A lone arginine stands out among the acidic residues and loop prolines of a site on the target, a pyridoxamine 5'-phosphate oxidase family protein from Microbacteriaceae. The binder is a nanobody, and numbering runs sequentially along each chain. All structures and outcomes here are computed, and none has been confirmed by experiment.

Target sequence: MTENTSDSSLQSRRETVHEIIGRASIAMLTTRTASGSLHARPLAIVTRDSEPSALYFFTGHPSEKTDELAAFPLVNVSISESKGYLSLTGSASVTRDAALIDELWNPGAEAWFEGGKIDPSVALIRVDLAAAEYWDTDKPAIAKAVEFVRGLTSDHEPDMGEHGTVTL

Starting nanobody: QVQLQESGGGLVQAGGSLRLSCAASGSTSGIYAMGWYRQAPGKQRELLASILSDGLTLYADSVKDRFTISRDNAKNTVYLQINSLKPEDTAVYYCNSIERVPGRGGKKYWGQGTQVTVSS

The two are predicted to dock like this:
């Protein structure tokens, strides 16, 4: 049985989603390739307090993932950590906004880019979150859903996704 | 393939100026960005300035008041004007490019460098 939810229960679910995000540091970002395959890679999560419905990831541009996002912006962001699992749906875009890069710049990004924050390959992936599903470690068969920006409702089953293949 | 050739280095007295040039040749239509780095003896290479294909320029804080990057698209050449030179600007200056390869990401190319020596 799905729970009947109130505004306070929905607020509690959003808080849980943000707690999972904050603990994880790293997420798998899944994109769609030109051939229609799904491709995923670990990226460090960057959040911005003023935008609780967005996630950011530093990345190199140009790159395969930024080309894929330009062609098909719908993504999944998934997290598996000690207290739960999280699947986020959203729409991604790539920005080189210098003020935003400067605001979000951190030691992890510094280590990644030889030229620092002015390296022309620096870009941010912004994911505008639409919906979340999460599973507590004590009740993993029961999904809890949250809408962020739109009234997105999906019937779902947990799909524990394929591992990244070693064949290329 | 992109080939980069730097020129314009040399010996200059403190307070002086030089204009460095970087001519790009070969398959240049995919260039996303060009930039200038320098490497002084015993130090790590550092990015000084970049110019992107859309014309955006980026500068390291340490040089933004003295250095200016510009481009001549007709000549596929990028320039670095370096003013008010100090002995600590002595280094080998390298041109760099990033080429966008559709569907395959980016590829970096480097020139062989040009020496700038600033005497006191």
């Amino acid at each position: 049985m799905t729970e009947n939810t109130s505004d306070s229960s929905l607020q509690s679910r959003r808080e849980t989603v943000h707690e999972i995000i904050g603990r994880a540091s790293i997420a798998m970002l899944t994109t769609r390739t030109a051939s229609g395959s799904l491709h995923a890679r670990p990226l460090a999560i960057v959040t911005r307090d003023s935008e609780p419905s967005a996630l950011y990831f530093f990345t190199g541009h140009p790159s395969e993932k930024t080309d894929e996002l330009a062609a098909f912006p719908l993504v999944n962001v998934s997290i598996s950590e000690s207290k739960g699992y999280l699947s986020l749906t959203g729409s991604a875009s790539v920005t080189r906004d210098a003020a935003l890069i400067d605001e979000l710049w951190n030691p992890g990004a510094e280590a990644w880019f030889e030229g620092g924050k002015i390296d022309p390959s620096v870009a941010l992936i912004r994911v505008d979150l639409a919906a979340a599903e999460y599973w507590d470690t004590d009740k993993p068969a029961i999904a809890k859903a949250v809408e962020f920006v739109r009234g997105l409702t999906s019937d779902h089953e947990p799909d524990m996704g394929e591992h990244g293949t070693v064949t290329l | 393939q992109v080939q980069l050739q730097e020129s314009g280095g040399g010996l200059v007295q403190a307070g002086g100026s030089l204009r460095l040039s970087c001519a790009a040749s070969g398959s240049t239509s995919g260039i996303y960005a060009m930039g200038w780095y320098r490497q002084a003896p015993g130090k790590q290479r550092e990015l000084l300035a970049s110019i992107l294909s859309d014309g955006l320029t980026l500068y390291a804080d340490s040089v933004k008041d003295r250095f200016t990057i510009s481009r001549d698209n007709a000549k596929n050449t990028v320039y670095l004007q370096i003013n008010s030179l100090k002995p600590e600007d002595t280094a080998v200056y390298y041109c760099n490019s990033i080429e966008r390869v559709p569907g395959r990401g980016g590829k970096k190319y480097w020139g062989q460098g040009t020496q700038v020596t600033v005497s006191s």

In the starting design, the first incumbent, binder Ala33, Ser50, Leu52, Leu58 and Ile98 surround target Pro120. Tyr32 in CDR1 hydrogen-bonds to target Arg96, CDR3 runs past target Pro62 and Asp67, and the framework meets the target loop from Glu114 to Asp119. All changes are in the binder.

With Arg100 to Leu in CDR3, predicted affinity falls sharply. The arginine rests on target Pro62 and forms a salt bridge with Asp67. The variant cannot be placed reliably, but leucine plausibly suits this acidic spot poorly.

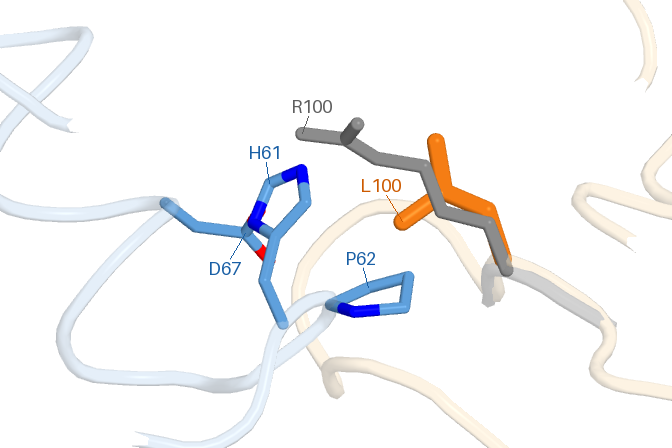
Arg100 to Leu beside target His61, Pro62 and Asp67, with the old side chain gray, the new one orange and target residues blue. The close-ups each come from a single predicted structure, whose polar contacts are dashed; the text goes by what most predictions agree on, which may be fewer bonds.

Changing Gly105 to Ile in CDR3 also makes predicted affinity fall steeply. The glycine only grazes target Pro62, Ser63, Glu64 and Asp67. No trustworthy complex emerges with isoleucine, whose branched hydrocarbon may fit badly against this largely polar stretch.

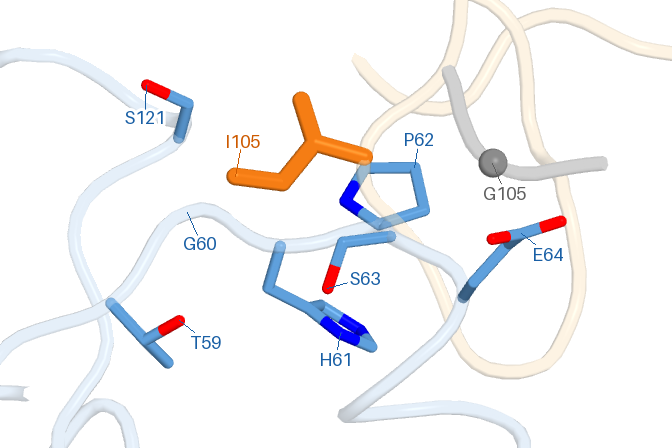
Gly105 to Ile, laid onto the incumbent's pose, near target Pro62, Ser63 and Glu64.

Leu52 to Phe in CDR2 comes with Lys108 to Arg in CDR3, and predicted affinity rises. Phenylalanine keeps the contact with target Pro120 and adds Arg96, both good partners for an aromatic ring. Where lysine had no steady partner, Arg108 forms a salt bridge with target Asp119 and a hydrogen bond to Ser121. Either change may be responsible, and both are carried forward.

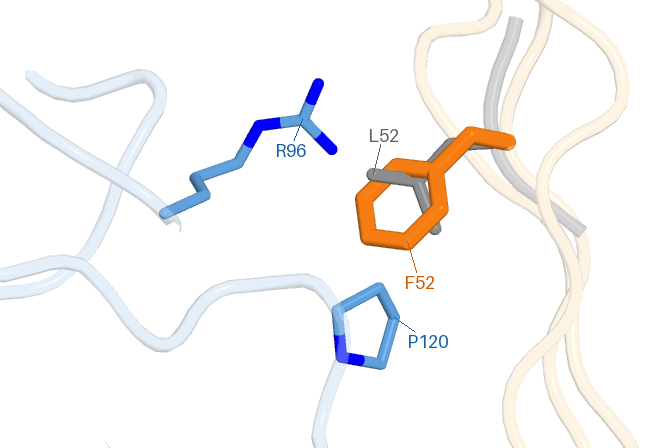
Leu52 to Phe with target Arg96 and Pro120.

Gly105 to Asp brings a further rise in predicted affinity and joins the incumbent. The aspartate lies against target Ser63 and hydrogen-bonds to the backbone of Glu64, while binder Gly103 takes over the backbone bond that Gly105 now made to target Asp67. A short carboxylate accepts bonds from backbone amides well, which may explain the gain.

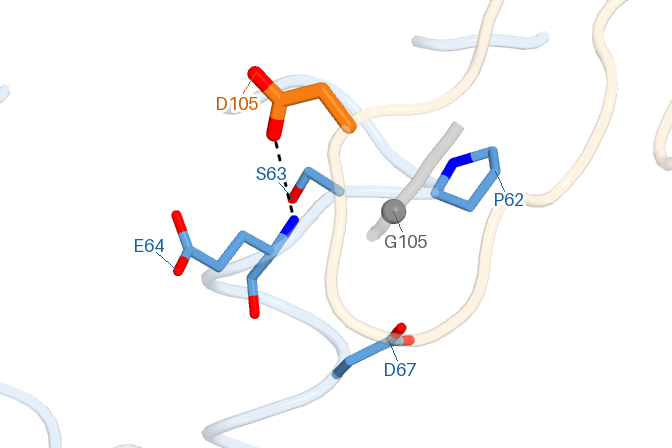
Gly105 to Asp with target Pro62, Ser63, Glu64 and Asp67.

The next variant combines Leu56 to Asp in CDR2 with Glu99 to Val, Arg100 to His and Arg104 to Lys in CDR3. Predicted affinity rises, and all four are kept. Position 56, previously without a steady contact, gains a salt bridge to target Arg96. Arg100 by now only leans on target Pro62, whereas histidine also touches and hydrogen-bonds to Asp67. Lys104 preserves a backbone bond to target Glu64, and Val99 makes no lasting contact. The new polar pairings are likely contributors, though neither is isolated.

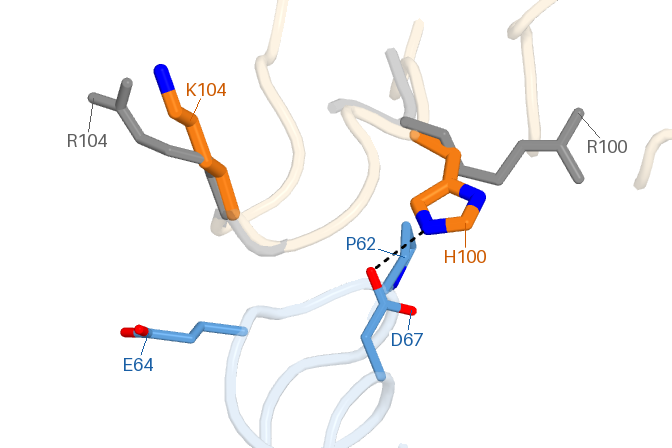
Arg100 to His and Arg104 to Lys with target Pro62, Glu64 and Asp67.

When Tyr32 to Phe accompanies the CDR2 changes Ser50 to Leu, Phe52 to Trp and Asp54 to Tyr, predicted affinity falls a long way. The modelled pose is unreliable, so the cause is uncertain. The variant removes the Tyr32 hydroxyl and Asp54 charge that engage target Arg96, and its larger side chains may crowd target Pro120.

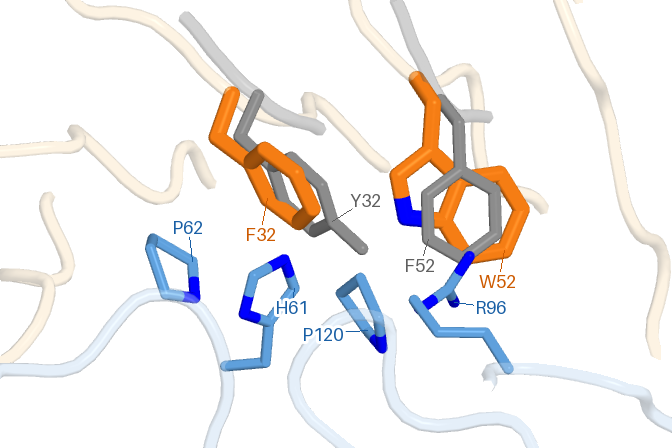
Tyr32 to Phe and Phe52 to Trp with target His61, Pro62, Arg96 and Pro120.

Ser50 to Asn, Phe52 to Pro, Lys104 to Tyr and Asp105 to Leu together give a large fall in predicted affinity. Asn50 adds a hydrogen bond to the backbone of target Ile118, but proline gives up the ring's packing, and both bonds to target Glu64 disappear. Binder Asp56 also loses its salt bridge, suggesting that CDR2 and CDR3 loosen together.

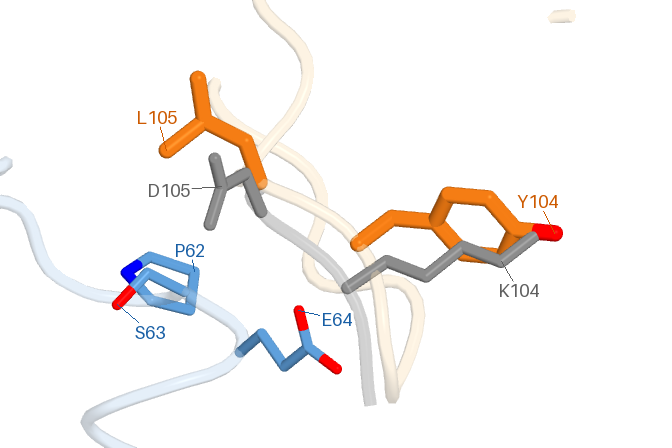
Asp105 to Leu and Lys104 to Tyr with target Pro62, Ser63 and Glu64.

Asp56 to Glu leaves predicted affinity about level, so aspartate stays. Both acids pair with target Arg96, which suggests that charge matters more than length here.

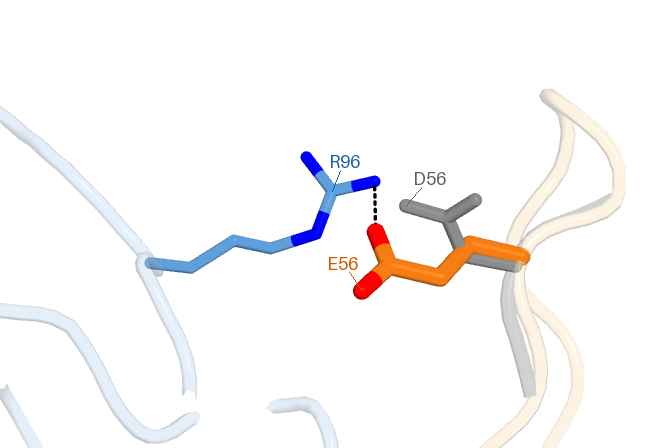
Asp56 to Glu with target Arg96.

After Gly106 to His in CDR3, predicted affinity holds steady and the incumbent stands. Histidine retains the backbone bond to target Pro62 and adds packing and a second hydrogen bond there. Binder Ile98 loses its contact with that proline, perhaps cancelling the gain.

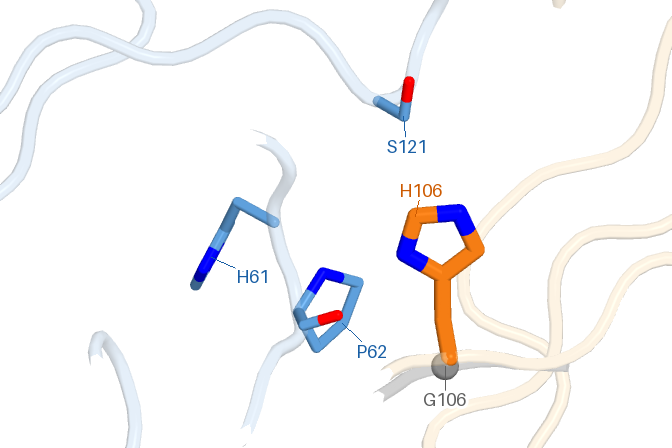
Gly106 to His with target His61, Pro62 and Ser121.

With Asp105 to Tyr, predicted affinity falls. The ring still rests on target Ser63, but neither it nor binder Lys104 bonds to the backbone of target Glu64. The small acid thus appears to help position its neighbour too.

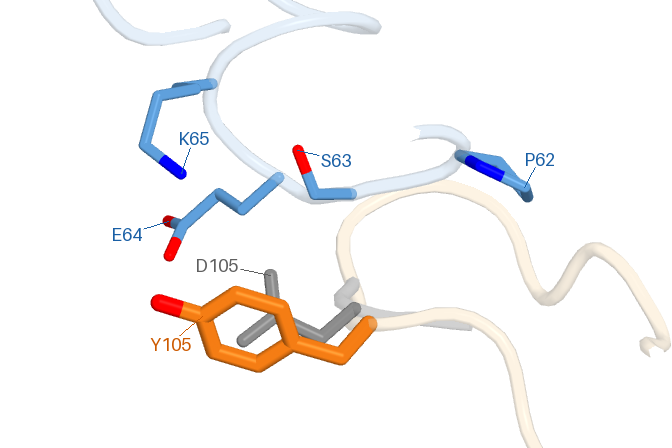
Asp105 to Tyr with target Pro62, Ser63, Glu64 and Lys65.

Pairing Leu58 to Asn in CDR2 with Ile98 to Leu in CDR3 makes little difference to predicted affinity, and neither is adopted. Asn58 still meets target Ile118, and Leu98 covers target Pro62, Pro120 and Ser121 as its isomer does.

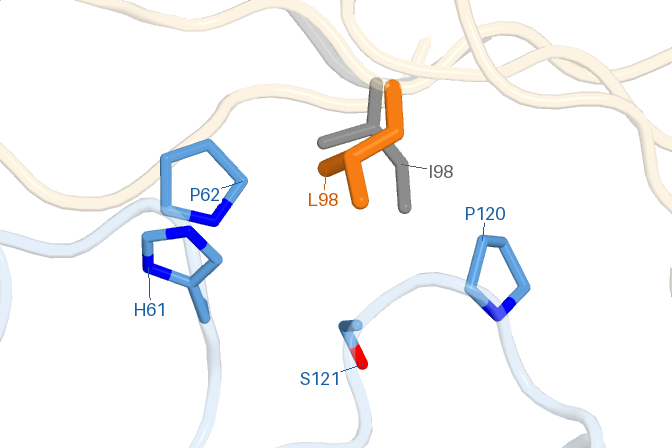
Ile98 to Leu with target His61, Pro62, Pro120 and Ser121.

For Leu58 to Phe with His100 to Val, predicted affinity falls. Phenylalanine reaches target Ala98 as well as Ile118, but valine keeps only the contact with target Pro62 and cannot hydrogen-bond to Asp67 through its side chain. Binder Lys104 also loses its backbone bond. These polar losses may outweigh the added packing.

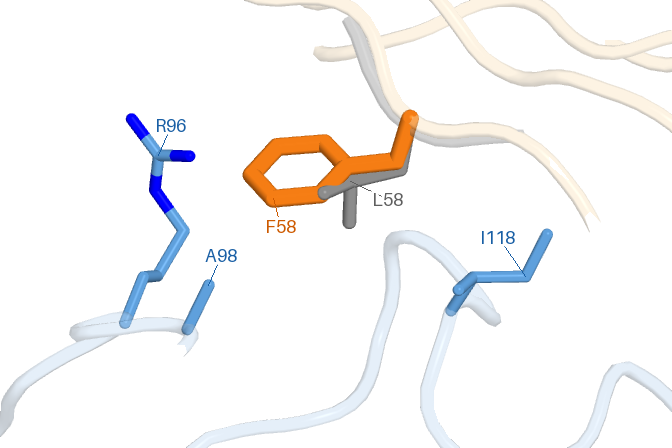
Leu58 to Phe with target Arg96, Ala98 and Ile118.

A variant carrying Phe52 to Glu, Leu58 to Val, His100 to Val and Lys104 to Arg sees predicted affinity fall sharply. Glu52 forms a salt bridge with target Arg96, but binder Asp54 and Asp56 lose theirs, possibly because three acids compete for one charge. Val58 scarcely reaches target Ile118, and the bonds from positions 100 and 104 to target Asp67 and Glu64 are gone. New contacts from binder Tyr32 and Tyr37 apparently do not compensate.

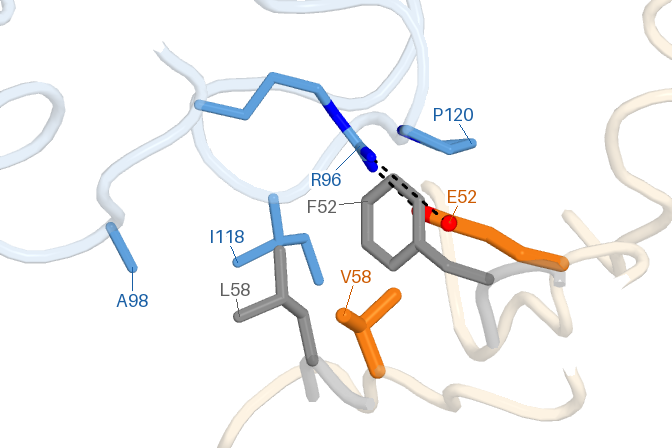
Phe52 to Glu and Leu58 to Val with target Arg96, Ala98, Ile118 and Pro120.

Val101 to Ile, Lys104 to Arg, Gly106 to Ala and Arg108 to Lys, all in CDR3, leave predicted affinity essentially unchanged and are not kept. Position 101 still skims target Asp67, and position 104 retains its backbone bond. Lys108 gives up the bonds to target Asp119 and Ser121, while Ala106 and framework Tyr37 gain packing on target Pro62 and Glu114, respectively. The Arg108 bonds may therefore be modest in value, or their loss may be offset.

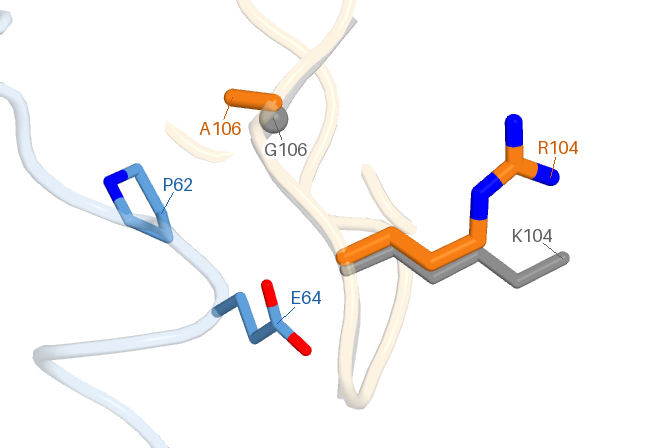
Lys104 to Arg and Gly106 to Ala with target Pro62 and Glu64.

Gly106 to Ala alone is likewise neutral for predicted affinity, and glycine remains. The backbone bond persists, and the methyl group meets target Pro62 as binder Ile98 lets go of it, apparently an even trade.

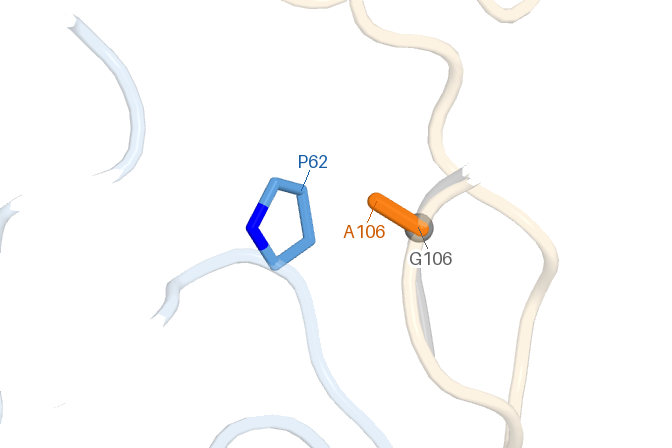
Gly106 to Ala with target Pro62.

Combining Tyr32 to Ala with Leu58 to Asp makes predicted affinity fall. Alanine still touches target Pro62 but loses His61 and the hydrogen bond to Arg96, and binder Asp56 loses its salt bridge. Asp58 stays against target Ile118. A weaker hold on the arginine is one plausible cause, though the changes are not tested apart.

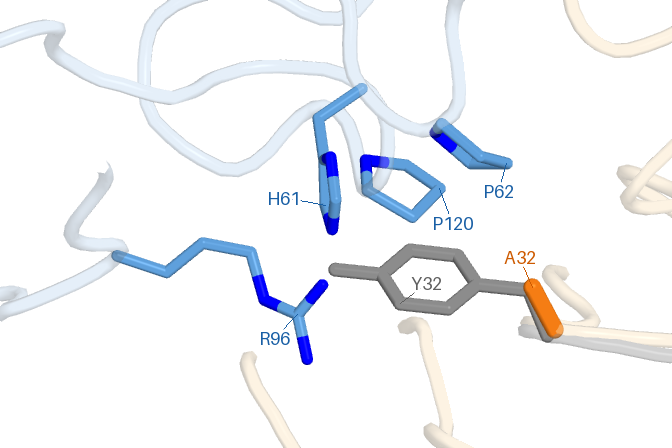
Tyr32 to Ala with target His61, Pro62, Arg96 and Pro120.

With Tyr32 to Gln, Leu58 to Gln, Asp105 to Gln and Gly106 to Arg, predicted affinity again falls. Gln32 loses target His61 and Arg96, and Gln105 lacks the bond to target Glu64. Gln58 keeps target Ile118, and Arg106 spreads over target Gly60, Pro62 and Ser121, seemingly too little to repay the losses.

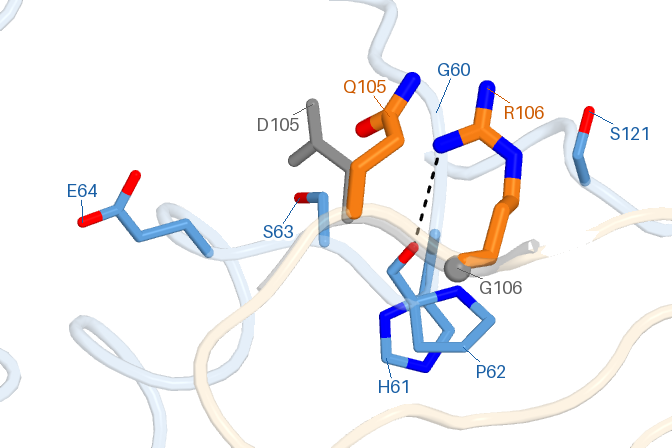
Gly106 to Arg and Asp105 to Gln with target Gly60, Pro62, Ser63, Glu64 and Ser121.

The best design overall carries Leu52 to Phe, Leu56 to Asp, Glu99 to Val, Arg100 to His, Arg104 to Lys, Gly105 to Asp and Lys108 to Arg. Its predicted affinity is far above that of the start, and its interface is modelled with confidence.

Final nanobody: QVQLQESGGGLVQAGGSLRLSCAASGSTSGIYAMGWYRQAPGKQRELLASIFSDGDTLYADSVKDRFTISRDNAKNTVYLQINSLKPEDTAVYYCNSIVHVPGKDGKRYWGQGTQVTVSS

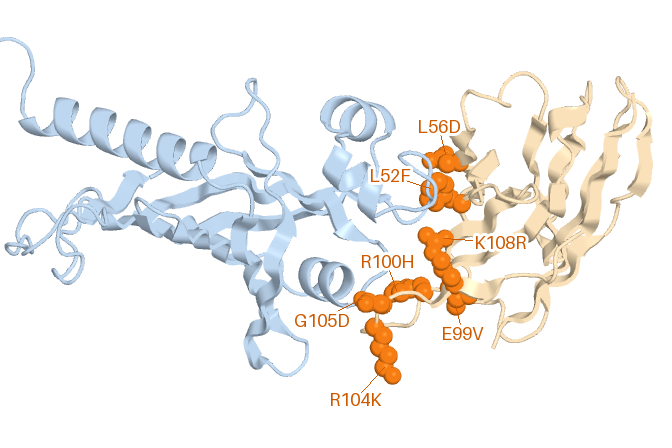
The final complex, with the target pale blue, the binder pale orange and side chains that differ from the start as orange spheres.

The predictions favor a binder that surrounds target Arg96 with Tyr32, Phe52 and acids at positions 54 and 56, where the latter can be Asp or Glu. They favor covering target Pro120 with small residues at 33 and 50, the Phe52 ring, and Ile or Leu at 98, with framework Arg45 and Leu47 holding the adjoining loop. In CDR3 they favor Asp105 against the backbone of target Glu64, the one gain traced to a single change, and a hydrogen-bonding residue such as His100 facing target Asp67. Positions 104 and 106 bond through their backbones and tolerate some variation, as does the packing at 58, and Arg108 pairs with target Asp119 without appearing essential. The predictions disfavor bulky residues at 105 and aliphatic ones at 100 and, on the evidence of combined changes only, losing Tyr32, crowding target Pro120 or placing a third acid at position 52.